# Shaping a nanobody against an InsJ-like helix-turn-helix protein

The surface this nanobody covers is largely helical. It takes in a helix near the target's N-terminus, a central helix rich in aromatic and charged side chains, and a hydrophobic stretch leading into the C-terminal tail. The target is the insertion element IS150 protein InsJ-like helix-turn-helix domain-containing protein from Bacillota, possibly a single domain of it. All structures and outcomes here are computed predictions, not laboratory measurements.

Target sequence: MIDMIQKQNILLSYYREGKSQREIEAMTGIARKTISKYIREYEQWRQEVEMSEKHSDIGELIQAIVEAPTYRWT

Starting nanobody: QVQLVESGGGSVQAGGSLRLSCAASGVTDLLLIQGWFRQAPGKQREFVAAIMVFGGTTYYADSVKGRFTITRDNAKNTMYLQMDSLKPEDTAVYYCNALTRDSNNRYTSYWGQGTQVTVSS

Modelled complex:
């Protein structure tokens, strides 16, 4: 079972606090491979959201995602 | 479980300002996006602004660009919408939204109850 709170904190440490993957590994004891996997998964999702045109399409995409009762990305 | 609590709505004169808050609690899945939507009487709910939780990138509807600013306090799991230069056309119920992803890559969207913003001419 993946600890989603831990995953959230890892991603916040990386993106908001500017910690390197090495620093996060040292702080958490989580293998760098796992940290890299979480970052890669997030970046793939972010690219999907942002690969639409940068203007009104992004807003329309976000609206469609959040208004769908059973949205699936896969 | 997940609760989104909006506050800061009210009535103002055109040209005025309001600041909306949305506090998120009970989030146990990966929180990816928080956003604001609005619905005026007789209209469909429309996108206002969103913020990517990790990257911090913000997005705005064209109708509010330059007037509204979305921010987020990551420690409090709270986002804000600063609304300046308000116009009567901004009158609506404003809803906050959160998009989460669980460990099975399933997405769930959560909505607040909404807060009324009224802008009189």
């Amino acid at each position: 079972m993946i600890d989603m709170i831990q995953k959230q904190n890892i991603l916040l440490s990386y993106y908001r606090e500017g910690k390197s993957q090495r620093e996060i590994e040292a702080m958490t004891g989580i293998a760098r491979k796992t940290i890299s996997k979480y970052i890669r998964e997030y970046e793939q999702w972010r690219q999907e959201v942002e690969m639409s045109e940068k203007h009104s399409d992004i807003g329309e995409l976000i609206q469609a995602i959040v208004e769908a009762p059973t949205y699936r990305w896969t | 479980q997940v609760q989104l609590v909006e506050s800061g709505g009210g009535s103002v004169q055109a040209g005025g300002s309001l600041r909306l808050s949305c506090a998120a609690s009970g989030v146990t899945d990966l929180l990816l996006i928080q956003g604001w939507f609005r619905q005026a009487p007789g209209k469909q709910r429309e996108f206002v602004a969103a913020i990517m939780v990790f990257g911090g990138t913000t997005y705005y509807a064209d109708s509010v660009k330059g007037r509204f600013t979305i921010t987020r306090d990551n420690a409090k799991n709270t986002m804000y919408l600063q609304m300046d230069s308000l116009k009567p056309e901004d009158t609506a119920v404003y809803y906050c939204n959160a998009l989460t992803r669980d460990s099975n890559n399933r997405y769930t969207s959560y909505w607040g109850q909404g807060t009324q913003v009224t802008v009189s001419s």

Numbering is sequential along each chain and follows no antibody scheme. At the start, CDR1 lies near the target's Lys7, Gln8 and Leu11, CDR2 spans the N-terminal and central helices, and CDR3 and the framework meet the target around Val66. Each design is made from, and compared with, the best one so far, called the template.

## CDR1 and CDR2 on the N-terminal and central helices

Variant L30Q, assessed against the target, shows a predicted loss in affinity. The binder's Leu30 rests against the target's Lys7, Gln8 and Leu11, whereas glutamine only grazes these residues and Met4. A polar amide probably cannot replace the nonpolar contact that leucine makes with Leu11 and the carbon stems of its neighbours. Leu30 stays.

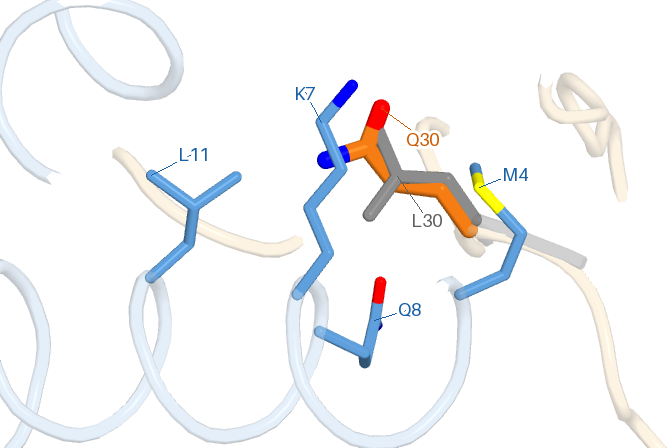
L30Q beside the target's Met4, Lys7, Gln8 and Leu11, with the old side chain gray, the new one orange and target residues blue. These views use one predicted model apiece and draw its polar contacts as dashes; the text goes by what most predictions agree on, which may be fewer bonds.

Introduced together into the template, T28P, M52F and G55R produce a large gain in predicted binding. In CDR2, Phe52 keeps methionine's contacts with the target's Trp45 and Val49 and extends them to Arg46 and Glu50. Where Gly55 hardly reached the target, Arg55 lies along Tyr15, Tyr42 and Arg46, makes a backbone hydrogen bond to Arg16 and forms a salt bridge with Glu43, despite the like charge of Arg46. Pro28 in CDR1, like the threonine before it, is peripheral. The CDR2 changes look the likelier source of the gain, but this design cannot divide the credit. All three mutations enter the template.

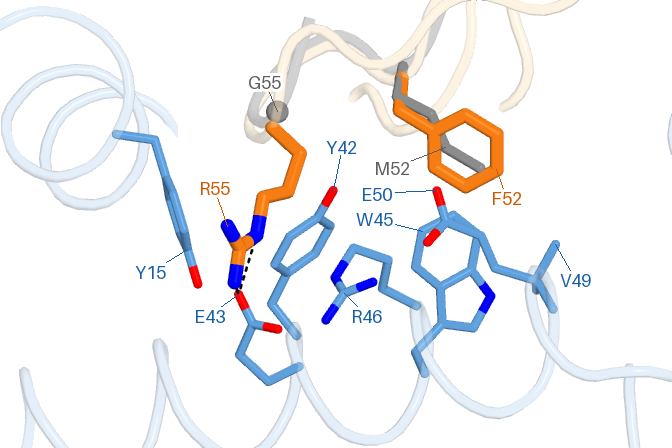
M52F and G55R with the target's Tyr15, Tyr42, Glu43, Trp45, Arg46, Val49 and Glu50.

For R55Y, the predicted change in binding is a decrease. Tyrosine still covers the target's Tyr15, Tyr42 and Arg46, and it adds a backbone hydrogen bond to Tyr42, but it cannot form the salt bridge with Glu43. That ion pair seems to be worth more than relief from the nearby charge of Arg46. Arg55 is kept.

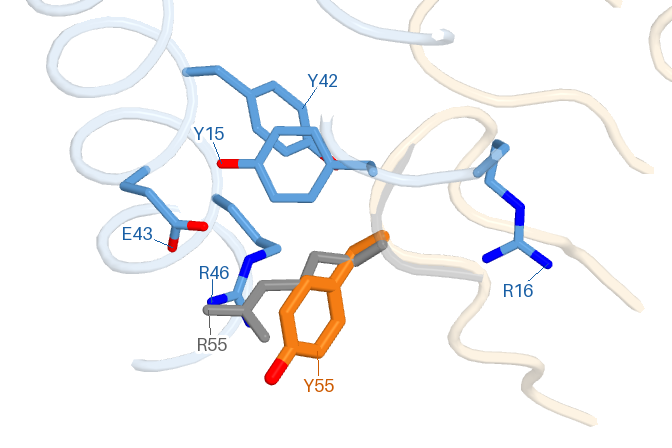
R55Y among the target's Tyr15, Arg16, Tyr42, Glu43 and Arg46.

For the T57H variant, the interface is predicted to bind better. The binder's Thr57 only brushes the target's Glu50, while histidine lies against it and forms a hydrogen bond. The imidazole ring apparently has both the reach and the donor that this carboxylate can use. His57 joins the template.

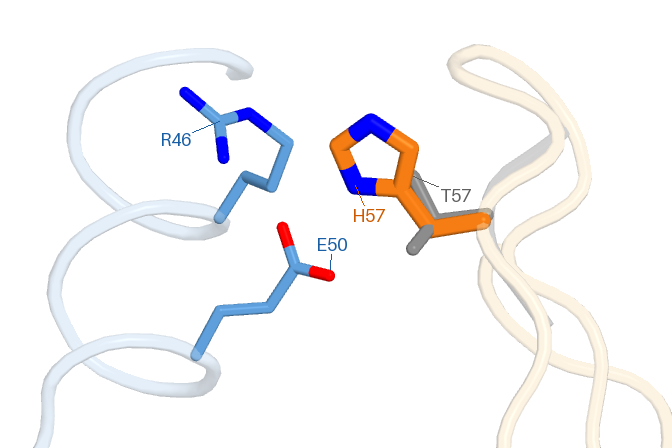
T57H next to the target's Arg46 and Glu50.

## CDR3 and the edge of CDR1

With Y107F in place, the binder is expected to hold the target about as well as before. Removing the hydroxyl from this CDR3 residue costs a hydrogen bond to the target's Trp45. The ring still sits against Trp45 and Trp73, however, and it gains contact with Tyr71 and Arg72, including a main-chain hydrogen bond with Tyr71. Either these changes offset each other or the hydroxyl matters little. The template retains Tyr107.

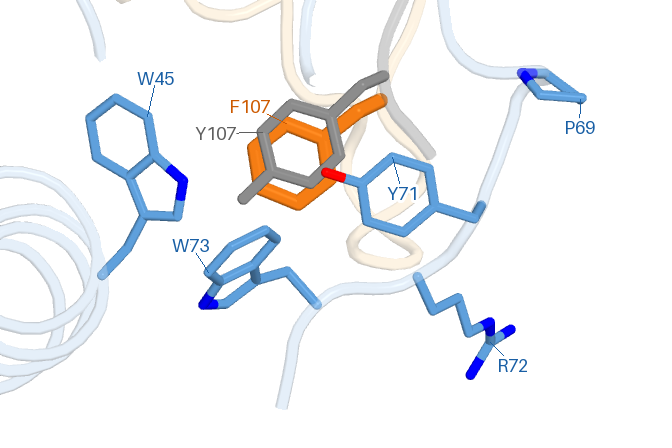
Y107F with the target's Trp45, Pro69, Tyr71, Arg72 and Trp73.

Variant V27F comes out with lower predicted affinity. Valine and phenylalanine alike barely reach the target's Ile5 from CDR1. Elsewhere, the binder's Arg101 and Tyr107 pick up contacts with the target's Trp45 and Ile65 respectively, so the contacts do not explain the loss. Val27 stays.

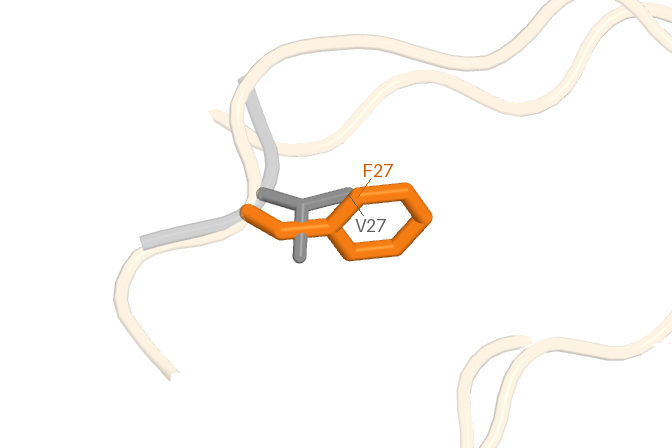
V27F, with no target residue close enough to be drawn.

## CDR2 and CDR3 around the central helix

The variant combining P28K, R55G and R101M shows a loss in modelled affinity. Lys28 stays at the fringe, as proline did. Met101 removes a positive charge from near the target's Lys7 but makes only light contact with Met4, Trp45 and Trp73. Gly55 gives up arginine's packing and its salt bridge with Glu43, and the binder's Phe52 and His57 both loosen their hold on Glu50. The weakened CDR2 is a likely cause, though the mutations are not separated here. The template is unchanged.

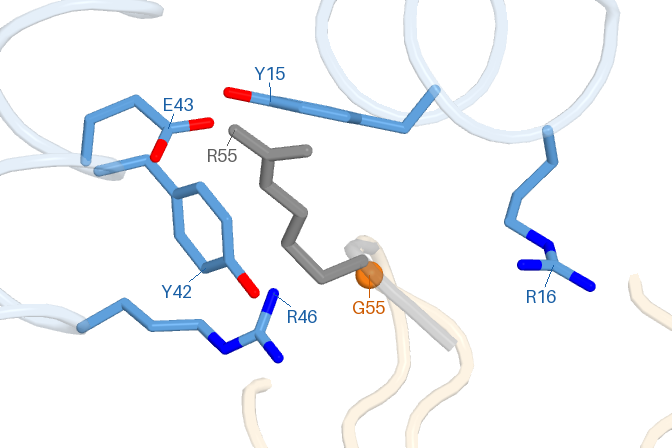
R55G with the target's Tyr15, Arg16, Tyr42, Glu43 and Arg46.

Placed in the template, F54M, R55T and H57R reduce predicted binding. Met54 occupies the same patch as phenylalanine, formed by the target's Gln8, Leu11, Leu12, Tyr15 and Tyr42, but lacks the backbone hydrogen bond to Arg16. Thr55 touches both tyrosines and no longer reaches Glu43 or Arg46. Arg57 trades histidine's packing and hydrogen bond for a salt bridge with Glu50, which evidently does not make up for what the set loses. None is carried forward.

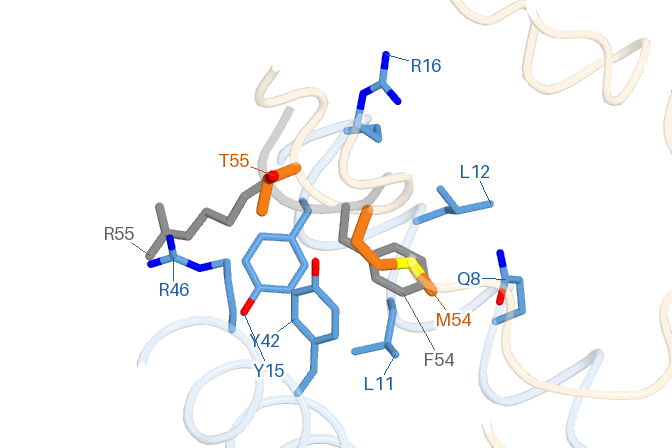
F54M and R55T against the target's Gln8, Leu11, Leu12, Tyr15, Arg16, Tyr42 and Arg46.

For R101M alone, the computed change in binding is an increase. Arginine at this CDR3 position sits near the target's Lys7, a like charge, whereas methionine settles against Trp45 and Trp73. The binder's Asn105 also gains packing and a main-chain hydrogen bond with Trp73. A flexible nonpolar side chain probably helps both by removing repulsion and by fitting the indole rings. Its benefit was presumably masked when it came with P28K and R55G, a reminder that a losing combination can hide a useful mutation. Met101 enters the template.

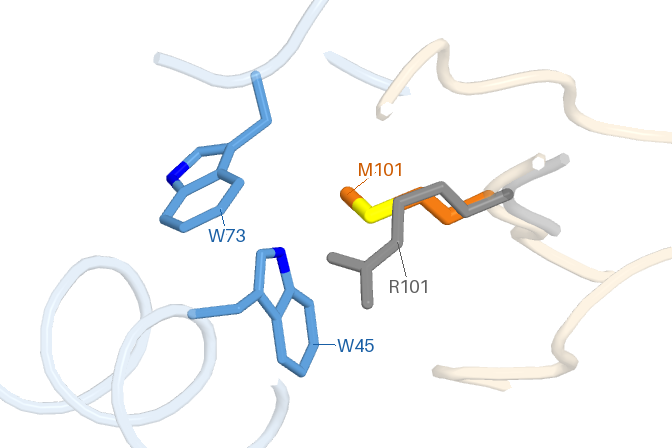
R101M beside the target's Trp45 and Trp73.

For the variant carrying F52G, Y59S and R106N, the interface is predicted to bind far worse. Gly52 leaves bare the target's Trp45, Arg46, Val49 and Glu50. Ser59 hydrogen-bonds to Asp57 in place of tyrosine's contacts with Glu50 and Ile58, and the binder's His57 loses Glu50 too. In CDR3, Asn106 only skims Arg72, where arginine lay against both Thr70 and Arg72. So much packing disappears at once that no single mutation can be blamed, and the design is dropped.

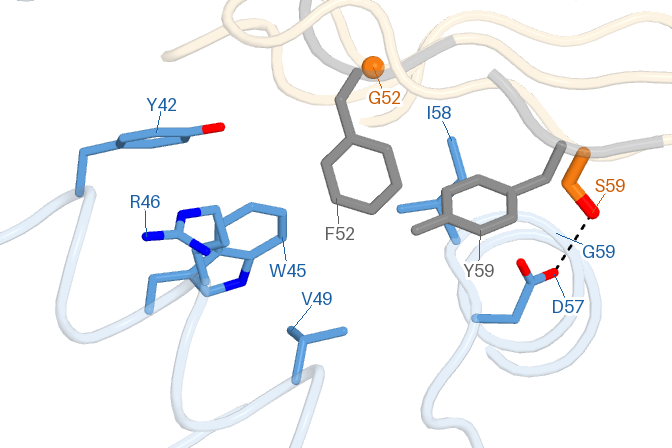
F52G and Y59S with the target's Tyr42, Trp45, Arg46, Val49, Asp57, Ile58 and Gly59.

With F52R in place, the binder is expected to bind far more weakly. The prediction no longer settles on a reliable arrangement of the complex, so the new contacts cannot be interpreted. Phenylalanine had covered the target's Trp45 and Val49, next to Arg46, and a positive charge is plausibly a poor fit for that site. Phe52 stays.

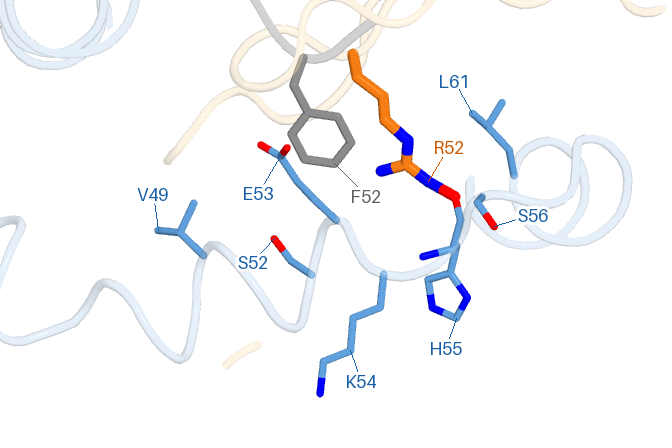
F52R drawn with the target's Val49, Ser52, Glu53, Lys54, His55, Ser56 and Leu61.

## Across the three loops

The combination of L30T, G56D and L99Y gives a large drop in predicted affinity. Thr30 exchanges leucine's packing for a hydrogen bond to the target's Lys7, Asp56 forms a salt bridge with Arg16 where glycine barely made contact, and Tyr99 keeps Ile65 but loses Val66. The binder shifts on the target, and its Phe52 slips off Arg46 and Glu50. The new polar bonds seem unable to repay the disturbed fit, and the template stands.

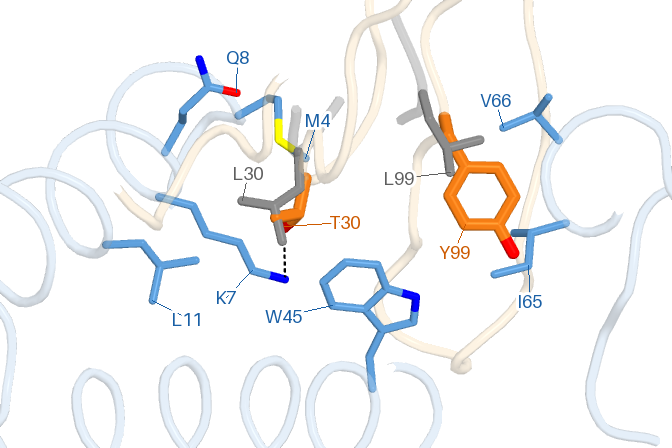
L30T and L99Y near the target's Met4, Lys7, Gln8, Leu11, Trp45, Ile65 and Val66.

Variant L31S, A50L and N105I, assessed as one design, shows a large predicted loss in affinity. Leu50 makes firmer contact with the target's Ile62 than alanine does, but the binder adopts a different pose. Ser31 and Ile105 have no lasting contact, so their predecessors' backbone hydrogen bonds, to Gln8 and Trp73 respectively, are gone. Such bonds depend on where a loop sits, which may be why side-chain changes can break them. The set is discarded.

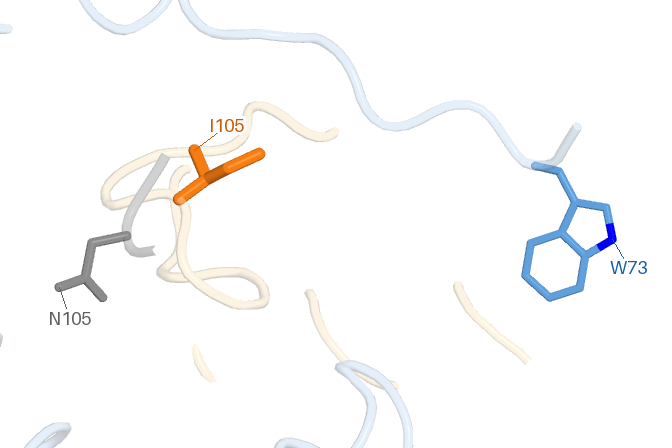
N105I with the target's Trp73.

Introduced into the template, F54W, N104Q and R106V produce a large loss in predicted binding. No dependable pose emerges. In the template, Phe54 fills the patch around the target's Leu11, Leu12 and Tyr15, Asn104 makes a backbone hydrogen bond to Arg72, and Arg106 lies along Thr70 and Arg72. Tryptophan may be too bulky for the patch, but the CDR3 changes could also be responsible. All three original residues stay.

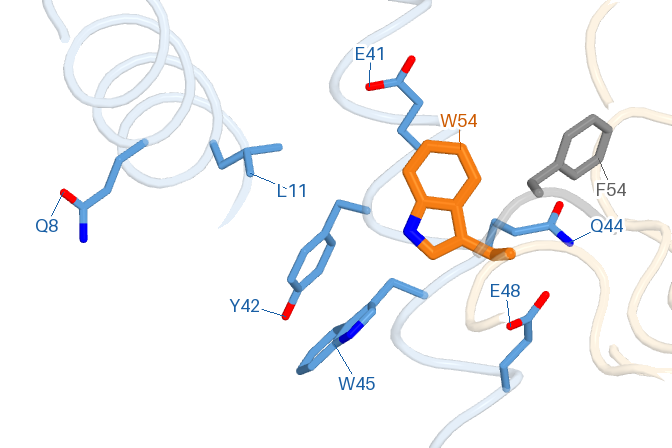
F54W drawn with the target's Gln8, Leu11, Glu41, Tyr42, Gln44, Trp45 and Glu48.

## CDR2 near Glu50 and Glu43

For Y59H, predicted binding is essentially unchanged. Histidine reproduces the tyrosine's hydrogen bond to the target's Glu50 and its packing against Glu50 and Ile58. Either ring seems adequate here, perhaps because both carry a donor. The template keeps Tyr59.

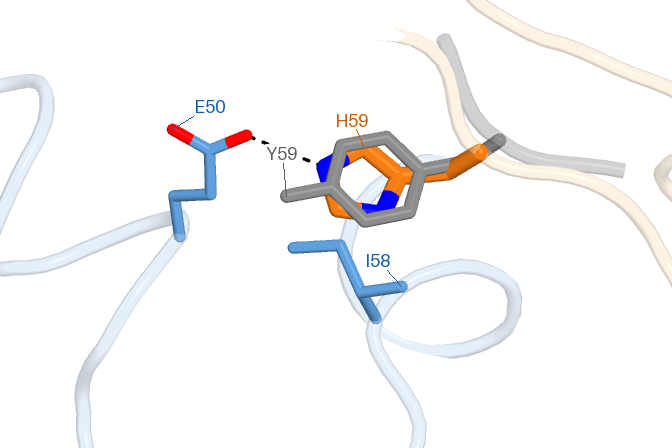
Y59H beside the target's Glu50 and Ile58.

For the R55G variant, the interface is predicted to bind far worse. Glycine only grazes the target's Arg16 and Tyr42, and the packing and Glu43 salt bridge vanish. The binder's Phe52 also loses Arg46 and Glu50, and its Phe54 loses the backbone hydrogen bond to Arg16. This reversion isolates Arg55 as a major contributor, probably one that also steadies its neighbours. Tyrosine, which kept the packing, cost less in an earlier template, suggesting that bulk and charge both count. Arg55 remains.

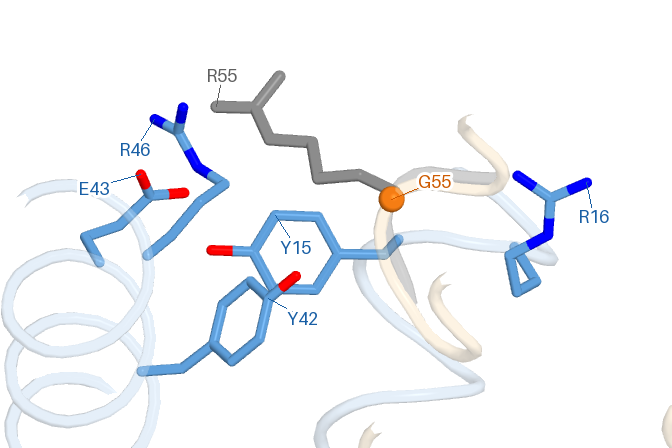
R55G at the site formed by the target's Tyr15, Arg16, Tyr42, Glu43 and Arg46.

## CDR3 along the tail, and the rim of CDR2

With D102F in place, the binder is expected to bind less well. Neither residue does more than brush the target's Met4. Nearby, though, the binder's Met101 loses contact with Trp73, and Asn104 and Asn105 lose their backbone hydrogen bonds to Arg72 and Trp73. Asp102 may help shape CDR3 so that its neighbours meet the tail, and it is retained.

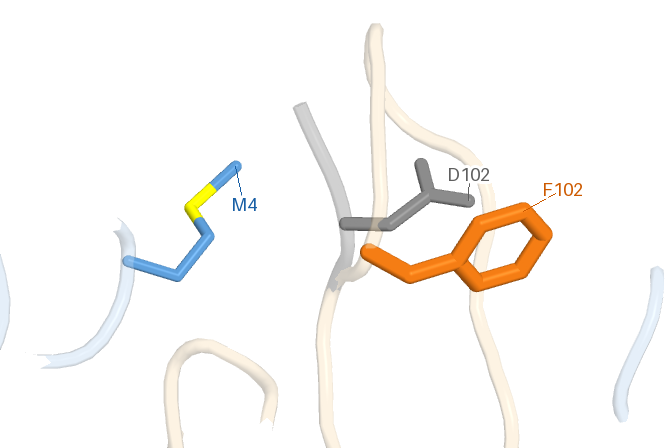
D102F near the target's Met4.

Together, N105W, Y107M and S109F give a large fall in predicted affinity. Trp105 leaves the target's Trp73 and only skims Glu41. Met107 retains faint contact with Trp45 and Ile65 but loses tyrosine's hydrogen bonds and its packing with Tyr71 and Trp73. Phe109 adds contact with Ile62 at the cost of serine's hydrogen bond to the Val66 backbone. CDR3 appears to let go of much of the tail, though the responsible mutation is not isolated. None is adopted.

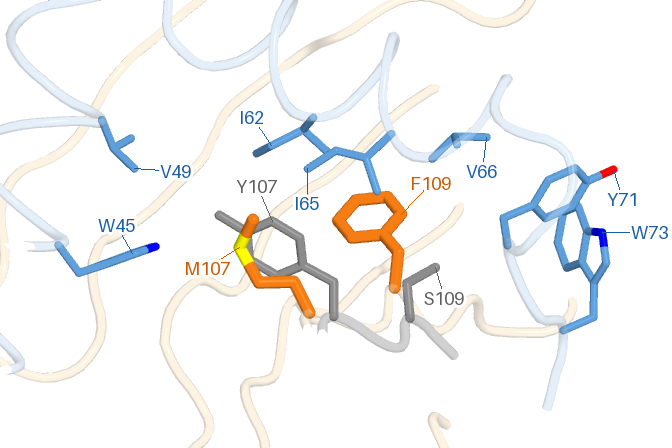
Y107M and S109F with the target's Trp45, Val49, Ile62, Ile65, Val66, Tyr71 and Trp73.

Variant G56Q, assessed against the target, shows no real change in predicted affinity. Glutamine lies against the target's Arg16 and hydrogen-bonds to it, where glycine hardly touched. Meanwhile, the binder's Arg55 loses its own backbone hydrogen bond to Arg16, and Arg106 loses contact with Thr70. The gains and losses may simply cancel, and Gly56 stays.

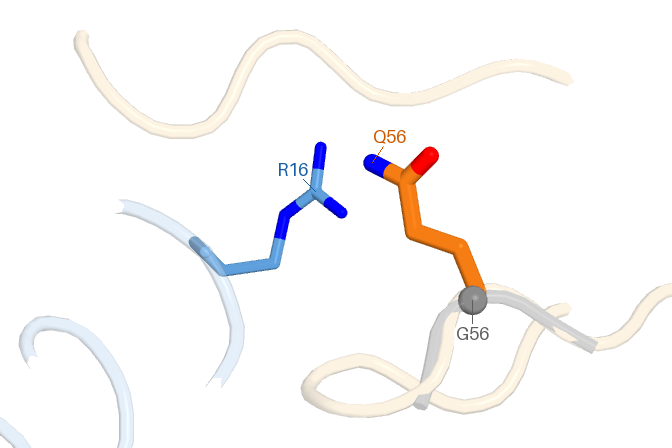
G56Q beside the target's Arg16.

## What this target wants from a binder

The best design carries T28P, M52F, G55R, T57H and R101M. It has a confidently modelled interface and is predicted to bind far better than the starting nanobody.

Final sequence: QVQLVESGGGSVQAGGSLRLSCAASGVPDLLLIQGWFRQAPGKQREFVAAIFVFRGHTYYADSVKGRFTITRDNAKNTMYLQMDSLKPEDTAVYYCNALTMDSNNRYTSYWGQGTQVTVSS

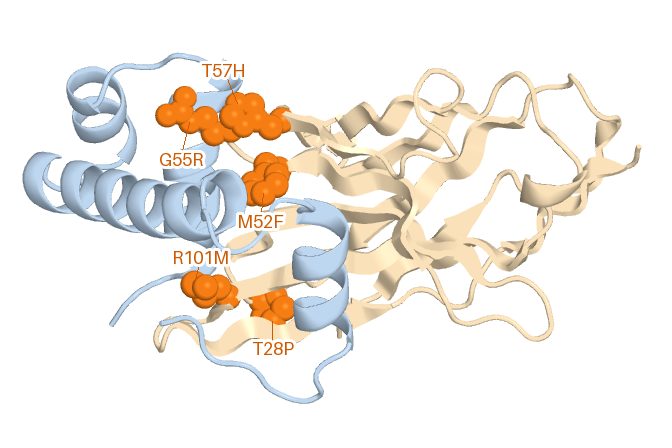
The whole final complex, with the target pale blue, the binder pale orange and the side chains that differ from the start as orange spheres.

The predictions favor a CDR2 that closely covers the N-terminal and central helices. Binder position 55 does best with arginine, long enough to lie along the target's Tyr15 and Tyr42 and charged to pair with Glu43. Position 52 suits phenylalanine over Trp45 and Val49, and does very poorly with arginine. The target's Glu50 is well served by rings bearing hydrogen-bond donors: histidine at 57, and tyrosine or histidine at 59. Phe54 occupies the patch around Leu11 and Leu12, although its replacements were tested only in combinations.

Outside CDR2, the predictions favor leucine at binder position 30 against the target's Leu11, methionine at 101 against Trp45 and Trp73, and an aromatic ring at 107, with or without a hydroxyl. They also favor preserving the CDR3 backbone hydrogen bonds to the tail. They argue against stripping large side chains from CDR2, against a positive charge at 101 near the target's Lys7, and against phenylalanine at the peripheral positions 27 and 102. A new hydrogen bond or salt bridge is expected to help only when the existing fit survives it.